The target is a RadC family protein from Gammaproteobacteria, and the sequence used here may be a single domain of it. The binder is an 83-residue minibinder that meets it with two helices.

Target sequence: MHKQITSDKSAEFNSERELLDKAYLLIQSRFKQGEGFTEPSMVKEFVQGSYQQCSTEVAGLLLLDSQHRLIDNVEFEEGEELAASMVYREVLKVNAAAVIVSYFSPSKELNHSDKEHELSTLKSALNLIDVSLLDCMLVTDEVVSLAERGLL

Starting binder sequence: SDEMLKEMKFAVILLEFLIKKISKRIEERRKSKEKEDDEEEIEEDYDLLKLMKSMKKQFKELVKKYEREDEKEEDEEDEDYSQ

Folding the sequences together gives this model.
Amino acid sequence: MHKQITSDKSAEFNSERELLDKAYLLIQSRFKQGEGFTEPSMVKEFVQGSYQQCSTEVAGLLLLDSQHRLIDNVEFEEGEELAASMVYREVLKVNAAAVIVSYFSPSKELNHSDKEHELSTLKSALNLIDVSLLDCMLVTDEVVSLAERGLL
Amino acid sequence: SDEMLKEMKFAVILLEFLIKKISKRIEERRKSKEKEDDEEEIEEDYDLLKLMKSMKKQFKELVKKYEREDEKEEDEEDEDYSQ
Repeated sequence: MHKQITSDKSAEFNSERELLDKAYLLIQSRFKQGEGFTEPSMVKEFVQGSYQQCSTEVAGLLLLDSQHRLIDNVEFEEGEELAASMVYREVLKVNAAAVIVSYFSPSKELNHSDKEHELSTLKSALNLIDVSLLDCMLVTDEVVSLAERGLL
Repeated sequence: SDEMLKEMKFAVILLEFLIKKISKRIEERRKSKEKEDDEEEIEEDYDLLKLMKSMKKQFKELVKKYEREDEKEEDEEDEDYSQ
């Protein structure tokens, strides 16, 4: 009993890990060939789709490598602040070189000024470890890029 | 484990995004009426689309499997409703 169940789960995880690794390699190659985040509109479309089913306020972190290819996407629950220490942990875990932040609000009341101090603090903190805060996306019924607006 | 489940869910999101972009490119190339070069590129895009859809399907099935297994493990260890 114990030996079969444990062995089968371990074998499944190894095979599933290999499939997952191959999928991420394929995804990464397509982003590098221009299918991914080469323009702000692609990031806007991605974050809009990511929050399509959300009914609560969410903050998100896109973790990017030095070529701005997507490594990971981390979501933070309602009411959590995007503290520099939390972002540091995620950045260091995957060795990200850049990040994009997003905030989703289902109430459609999302104001850049409410996030200004948090983002300024985060940008400064990330610069200390040579990580770029590339943009912040405010997501309601539309997506607003703060970098495009000169507000980042 | 929980990390693999997160990675599979993220892969599904990324694959859905890419499938949408490639499908749109195929449709636009069919409308462009450039015949010979477009046919080879369209076939390559169809092959890529088929692969991505297959991977997405496999990950969706794996996510459902692990979510059911997590629910079973919780039920076996603790059936009381301590809240």

The site centres on a target helix that presents L19, L20, A23, Y24, L26, I27 and F31, with charged E16, R17 and R30 along its edges. The starting binder also reaches the target's F46 and the stretch from L70 to N73. Nothing here was measured in an experiment: all structures and effects on binding are computational predictions.

Each mutant is built on the best design so far, called the incumbent, and compared with it. Changes always refer to binder residues.

## Mutant 1

Problem: What happens when the starting design receives F10D and K20H in helix 1 and K65M in helix 2?

Solution: Predicted affinity falls sharply, and the starting design remains the incumbent. Binder F10 lies against the target's Y24 and L70 to N73, whereas binder K20 and K65 only graze target E45 and E16. Aspartate puts a small, charged group where a ring covered a partly hydrophobic patch, which is a plausible cause. However, the mutant cannot be placed reliably on the target, and none of the changes is tested alone.

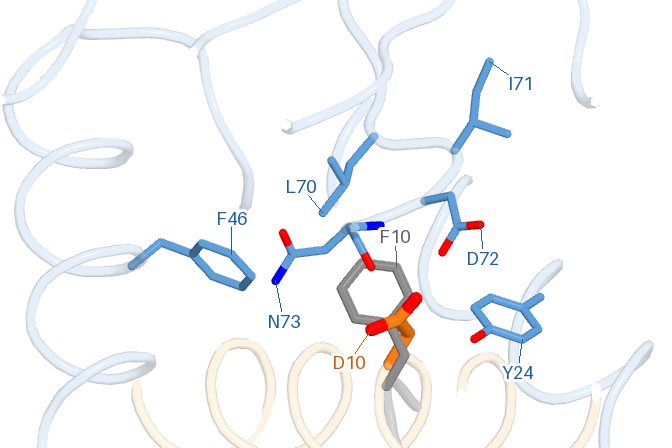
F10D is shown with the mutant laid onto the earlier pose, the old side chain in gray, the new one in orange, and target residues including Y24, L70 and I71 in blue. Only one of the repeated predictions is pictured each time, with dashes for its possible hydrogen bonds; a bond that most other predictions lack is treated as absent in the text.

## Mutant 2

Problem: How does the complex respond to L14H and L15F, neighbours in helix 1?

Solution: The pair is predicted to destabilize it and is dropped. Both leucines rest on target I27, and L14 also reaches target L70. Histidine brings polarity to this greasy contact, while phenylalanine needs more room. Either could spoil the fit, though the mutant's binding position is too uncertain to tell.

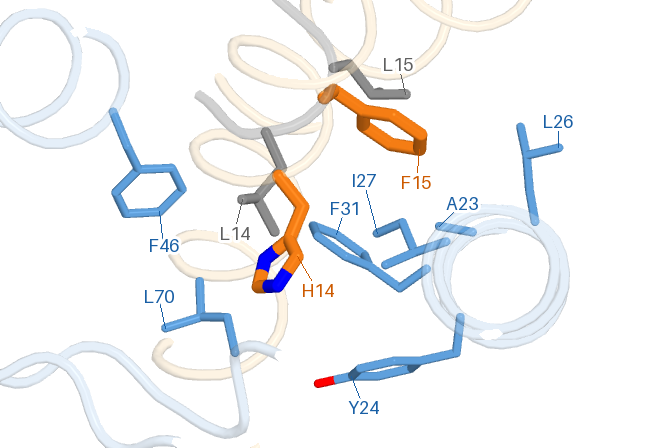
L14H and L15F are shown near target I27, F31 and L70.

## Mutant 3

Problem: What follows from A11M in helix 1 together with Q58S in helix 2?

Solution: These changes are predicted to be damaging, so the incumbent stands. Binder A11 sits against target Y24, and binder Q58 against target L19. Methionine may crowd the tyrosine, and serine may be too short to cover the leucine. With no dependable model of this complex, both explanations are inferences.

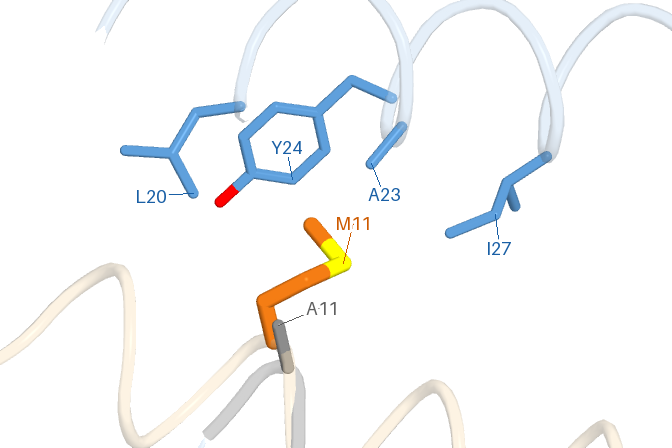
A11M is shown with target L20, A23, Y24 and I27.

## Mutant 4

Problem: How does the binder fare with F10P and E27A, both in helix 1?

Solution: Predicted affinity rises greatly, and this mutant becomes the incumbent with both changes. The binder shifts on the target. Where F10 touched target Y24 and L70 to N73, P10 nestles against target E45, Q48 and G49. Binder K6 now lies along target Q52 and forms a salt bridge with D141, and binder M4 trades target R17 for L20. Binder I13 and L14 give up target F46 and L70, respectively.

Proline often disrupts helices, but its compact ring may let this one approach the target closely at G49, which has no side chain. Binder position 27 makes no lasting contact as glutamate or alanine. F10P is therefore the likelier cause, although alanine could help by favoring helix.

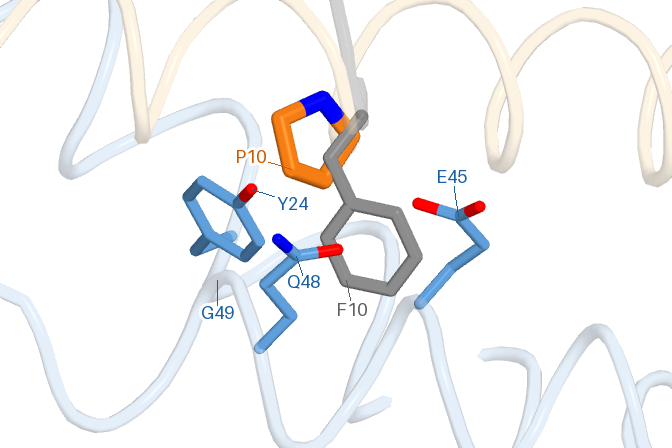
F10P is shown with the old binder laid onto the new pose, beside target Y24, E45, Q48 and G49.

## Mutant 5

Problem: With P10 and A27 in place, what is the effect of L15T, K21Y and L62F?

Solution: The combination is predicted to destabilize the complex severely and is discarded. In the incumbent, L15 covers target I27, K21 hydrogen-bonds to the backbone of target E35, and L62 leans on target E16. Threonine offers less hydrophobic surface and suits helices less well, tyrosine removes a positive charge beside an acidic loop, and phenylalanine adds bulk. No trustworthy pose emerges to separate these effects.

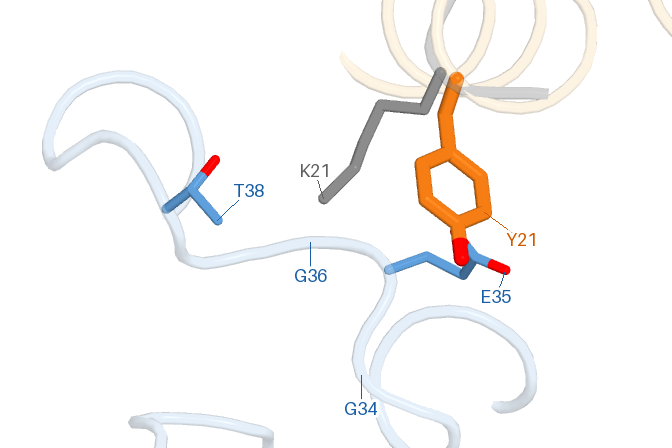
K21Y is shown with the mutant laid onto the earlier pose, near target E35, G36 and T38.

## Mutant 6

Problem: Where do D2R and F17Y, both in helix 1, leave the design?

Solution: Predicted affinity falls a long way, and the incumbent is kept. Binder F17 lies across target G36, E39 and M42, whereas Y17 keeps M42 and exchanges the others for F31. Binder M4 regains target R17, but K6 loses target Q52. The added hydroxyl may force the ring to reposition. Binder position 2 has no stable contact before or after, yet reversing its charge could matter too, since a negative charge generally suits the start of a helix.

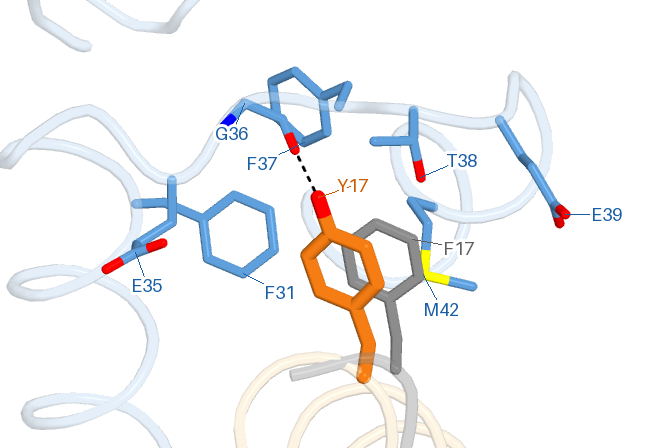
F17Y is shown among target F31, G36, E39 and M42.

## Mutant 7

Problem: What do K6I, L18Q and E28A do to helix 1's hold on the target?

Solution: Together they are predicted to be very damaging, and none is retained. Binder I6 keeps neither K6's contact with target Q52 nor its salt bridge to D141. Binder L18 spans target I27, R30, F31 and E35, but Q18 touches only R30, probably because an amide is a poor partner for the hydrophobic I27 and F31. Binder position 28 stays clear of the target. The pose also moves, with binder P10 losing target G49 and picking up I71, a partial return toward the starting arrangement.

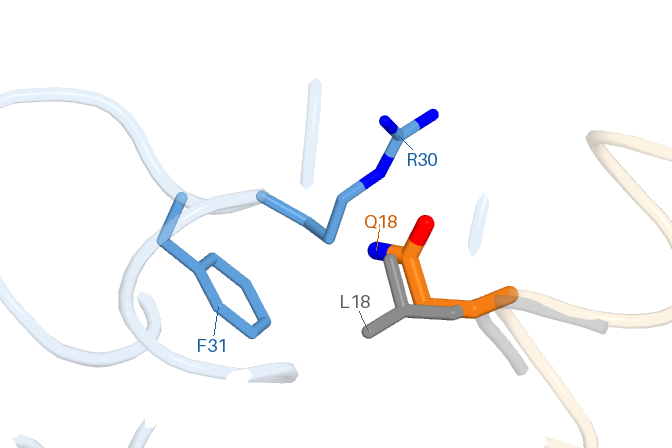
L18Q is shown with the old binder laid onto the new pose, next to target R30 and F31.

## Mutant 8

Problem: How does the design respond to I13L in helix 1 with L48F and F59Y in helix 2?

Solution: A steep fall in predicted affinity leaves the incumbent in place. Binder I13 touches target E45, L48 rests on target L26 and R30, and F59 covers target L19, L20 and A23. That last patch is nonpolar and offers a tyrosine hydroxyl no obvious partner. The changes at 13 and 48 also alter shape, and the mutant's placement is too doubtful to assign blame.

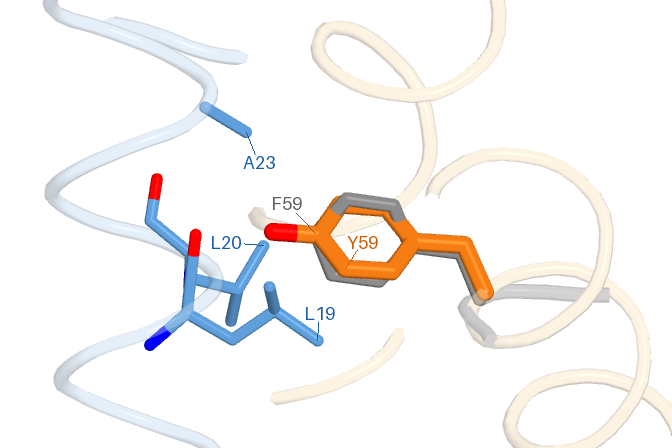
F59Y is shown with the mutant laid onto the earlier pose, facing target L19, L20 and A23.

## Mutant 9

Problem: What comes of the charged and polar substitutions L18R, K21D and L48Q?

Solution: They are predicted to destabilize the complex greatly and are set aside. Arginine brings a positive charge to where binder L18 meets target I27, F31 and the already positive R30. Aspartate replaces the hydrogen bond donor K21 with a negative charge near target E35. Glutamine makes binder position 48 a less hydrophobic cover for target L26. These are chemical inferences, as the model finds no convincing way to seat the mutant.

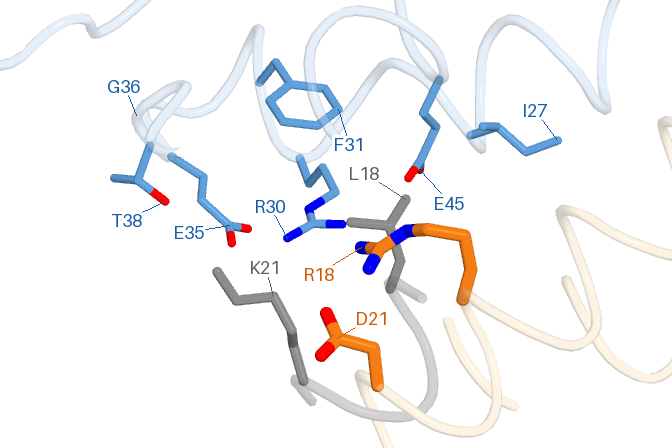
L18R and K21D are shown near target I27, R30, F31 and E35.

## Mutant 10

Problem: What results when L15F and L48F are combined with L18K?

Solution: Predicted affinity again falls heavily, so nothing is carried forward. The three binder leucines lie over the target surface formed by L26, I27, R30 and F31. The rings may be too bulky there, and lysine would put a charge against hydrophobic residues near R30. The new contacts cannot be determined. Every replacement of L18 so far is polar or charged and accompanies a large predicted loss, though always alongside other changes.

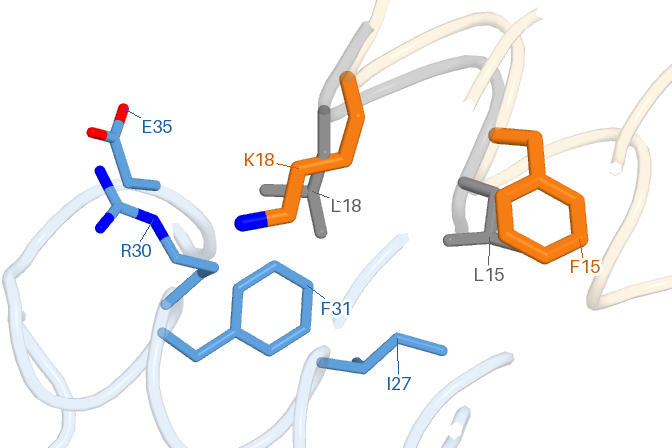
L18K and L15F are shown with the mutant laid onto the earlier pose, by target I27, R30, F31 and E35.

## Mutant 11

Problem: How do K6L, E7S and I22T, all in helix 1, affect the complex?

Solution: They are predicted to be highly advantageous, and all three pass into the new incumbent. Binder S7 gives up E7's salt bridge with target R17 and its contact with Q52. It still touches target L20, keeps its backbone hydrogen bond to Y24, and adds hydrogen bonds to Q53 and the backbone of G49. A short hydroxyl side chain seems well matched to this tight polar spot.

Binder L6 lies against target Q52 and D141 without K6's salt bridge, and T22 brushes target E35, where I22 had no lasting contact. Elsewhere, binder K65 gains salt bridges with target E12 and E16, while K21 loses its hydrogen bond to target E35 and M52 leaves target R30. The predicted gain belongs to the set as a whole.

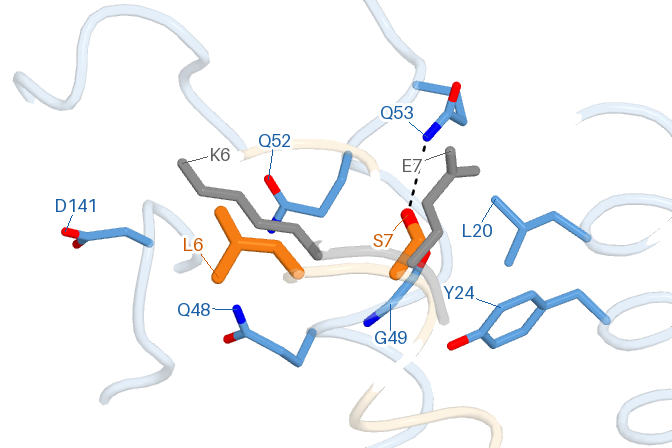
E7S and K6L are shown with target Y24, G49, Q52, Q53 and D141.

## Mutant 12

Problem: What happens when this incumbent takes M4Y, L6E and P10V?

Solution: Predicted affinity falls, and the changes are rejected. Binder Y4 keeps target L20 but exchanges F13 and E16 for R17. Binder E6 only skims target Q52 and loses D141, perhaps through repulsion between the acids. Of P10's partners, V10 retains just target Q48. Binder M8 gains target E16, but K65 loses its salt bridge to that residue, and S7 loses its bonds to target G49 and Q53. The serine's bonds appear to depend on how its neighbours sit.

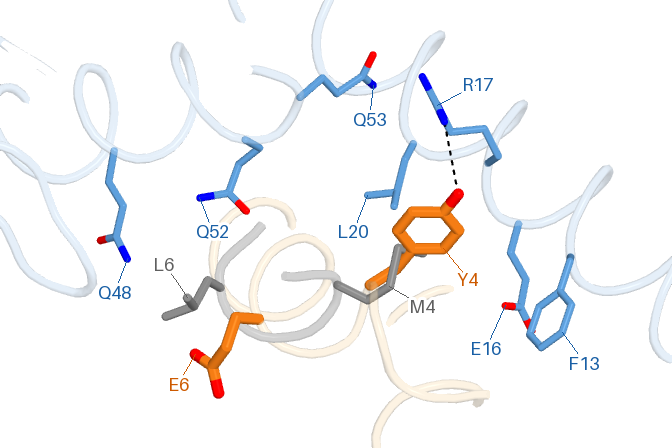
M4Y and L6E are shown with target F13, E16, R17, L20 and Q52.

## Mutant 13

Problem: What is the outcome of S7I and P10H in helix 1 plus F59W in helix 2?

Solution: This set is predicted to be severely damaging, and the incumbent stays. Isoleucine cannot make the side-chain hydrogen bonds of binder S7 to target G49 and Q53. Histidine is larger than the proline beside G49, and tryptophan is larger than the phenylalanine over target L19, L20 and A23. Crowding is a reasonable guess, but the bound arrangement is unresolved.

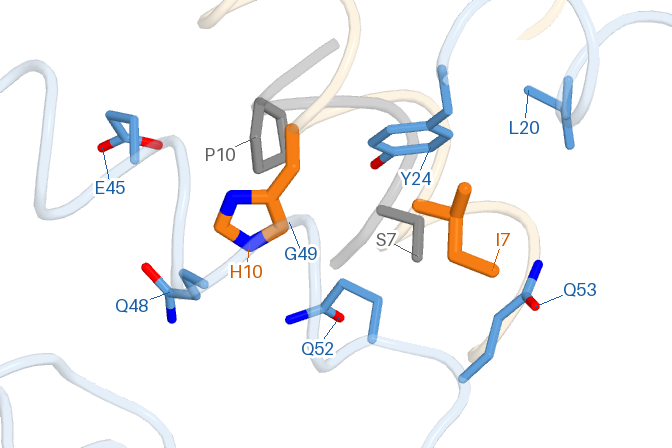
S7I and P10H are shown near target E45, Q48, G49 and Q53.

## Mutant 14

Problem: How does the design fare with M8F and K21R in helix 1 and L51F in helix 2?

Solution: The mutant is predicted to destabilize the complex strongly and is not kept. Binder K21 hardly reaches target E35, whereas R21 forms a salt bridge with it and hydrogen-bonds to target T38 and the backbone of G36. Binder F8 and F51 keep their predecessors' partners, target L20 and L26. However, binder M4 loses target E16 and L20, and S7 loses its bond to target G49 while picking up Q52. The ring at position 8 may displace its neighbours. Attractive new bonds in one place do not guarantee a better interface overall.

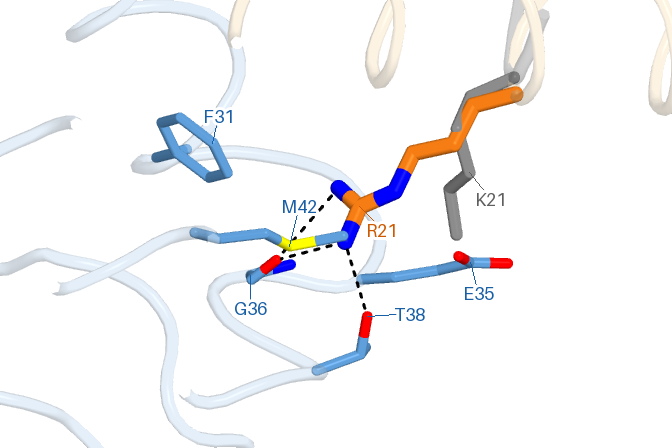
K21R is shown beside target E35, G36 and T38.

## Mutant 15

Problem: What do S7H, M8V and A11M, clustered in helix 1, bring about?

Solution: Predicted affinity falls, leaving the incumbent unchanged. Binder H7 touches target L20 and Q52 but lacks S7's hydrogen bonds. V8 scarcely reaches target L20, which M8 covered. M11 spreads over target L20, Y24 and G49, yet loses A11's backbone hydrogen bond to Y24. Binder M4 also lets go of target E16 and L20, and L6 of target Q52. Larger side chains at 7 and 11 may prop the helix away from the surface.

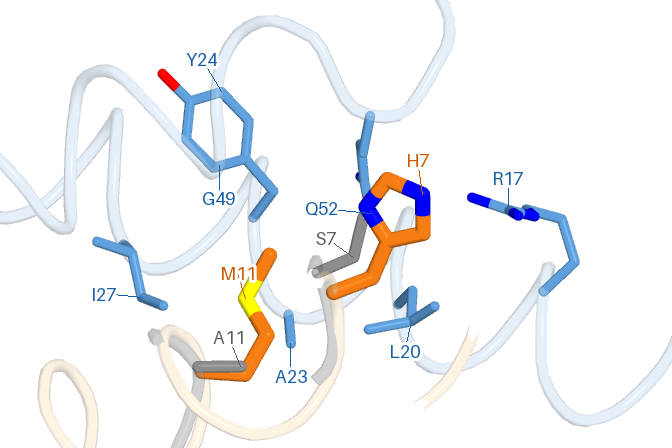
S7H and A11M are shown with target L20, Y24, G49 and Q52.

## Mutant 16

Problem: What is the effect of F17R in helix 1 and K65R in helix 2?

Solution: The pair is predicted to be tolerated, with no clear gain, so the incumbent is retained. Binder R17 keeps F17's contact with target M42, loses G36 and forms a salt bridge with E39. Binder R65 preserves the salt bridges to target E12 and E16, while L14 loses target F31. Arginine's long stem and charged tip plausibly suit the mixed surface of M42 and E39, offsetting the lost packing.

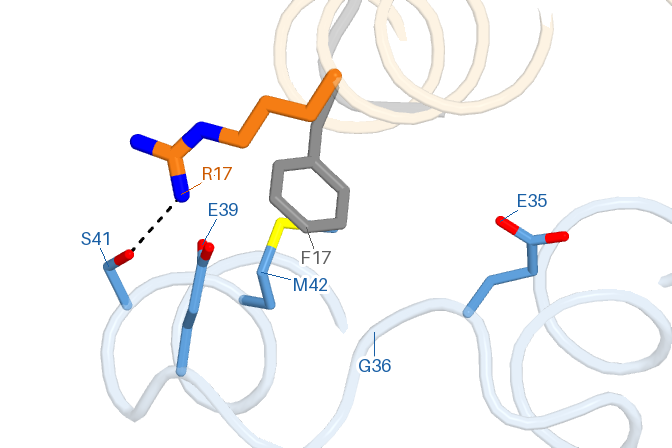
F17R is shown near target G36, E39 and M42.

## The final design

Mutant 11 is the best design overall. It carries K6L, E7S, F10P, I22T and E27A, its interface is modelled with confidence, and its predicted affinity is far above that of the start.

Final binder sequence: SDEMLLSMKPAVILLEFLIKKTSKRIAERRKSKEKEDDEEEIEEDYDLLKLMKSMKKQFKELVKKYEREDEKEEDEEDEDYSQ

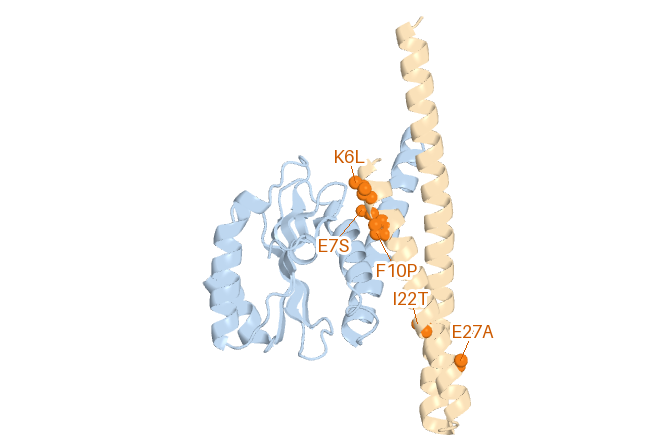
The whole final complex is shown with the target in pale blue, the binder in pale orange and the side chains that differ from the start as orange spheres.

## What this target wants

Because every mutant combines changes, preferences at single positions are inferences. The predictions favor a hydrophobic core of modestly sized side chains: binder L14, L15 and L18 around target I27 and F31, and L48 and L51 on target L26. Binder M55 and F59 cover target L19 and A23, with F59, M4 and M8 meeting target L20.

Near target Y24 and G49, they favor compact residues: a hydrogen-bonding serine at binder position 7, alanine at 11 and proline at 10, with leucine at 6 against target Q52 and D141. At the acidic rim, lysine or arginine at binder position 65 pairs with target E12 and E16, and position 17 appears to accept phenylalanine or arginine.

The predictions argue against polar or charged residues at binder position 18, extra bulk at 7, 10, 11 and 59, and aromatic rings in place of the core leucines. Acidic residues facing target E35 or D141 also look unfavorable, as does any new contact that comes at the cost of the close fit around G49.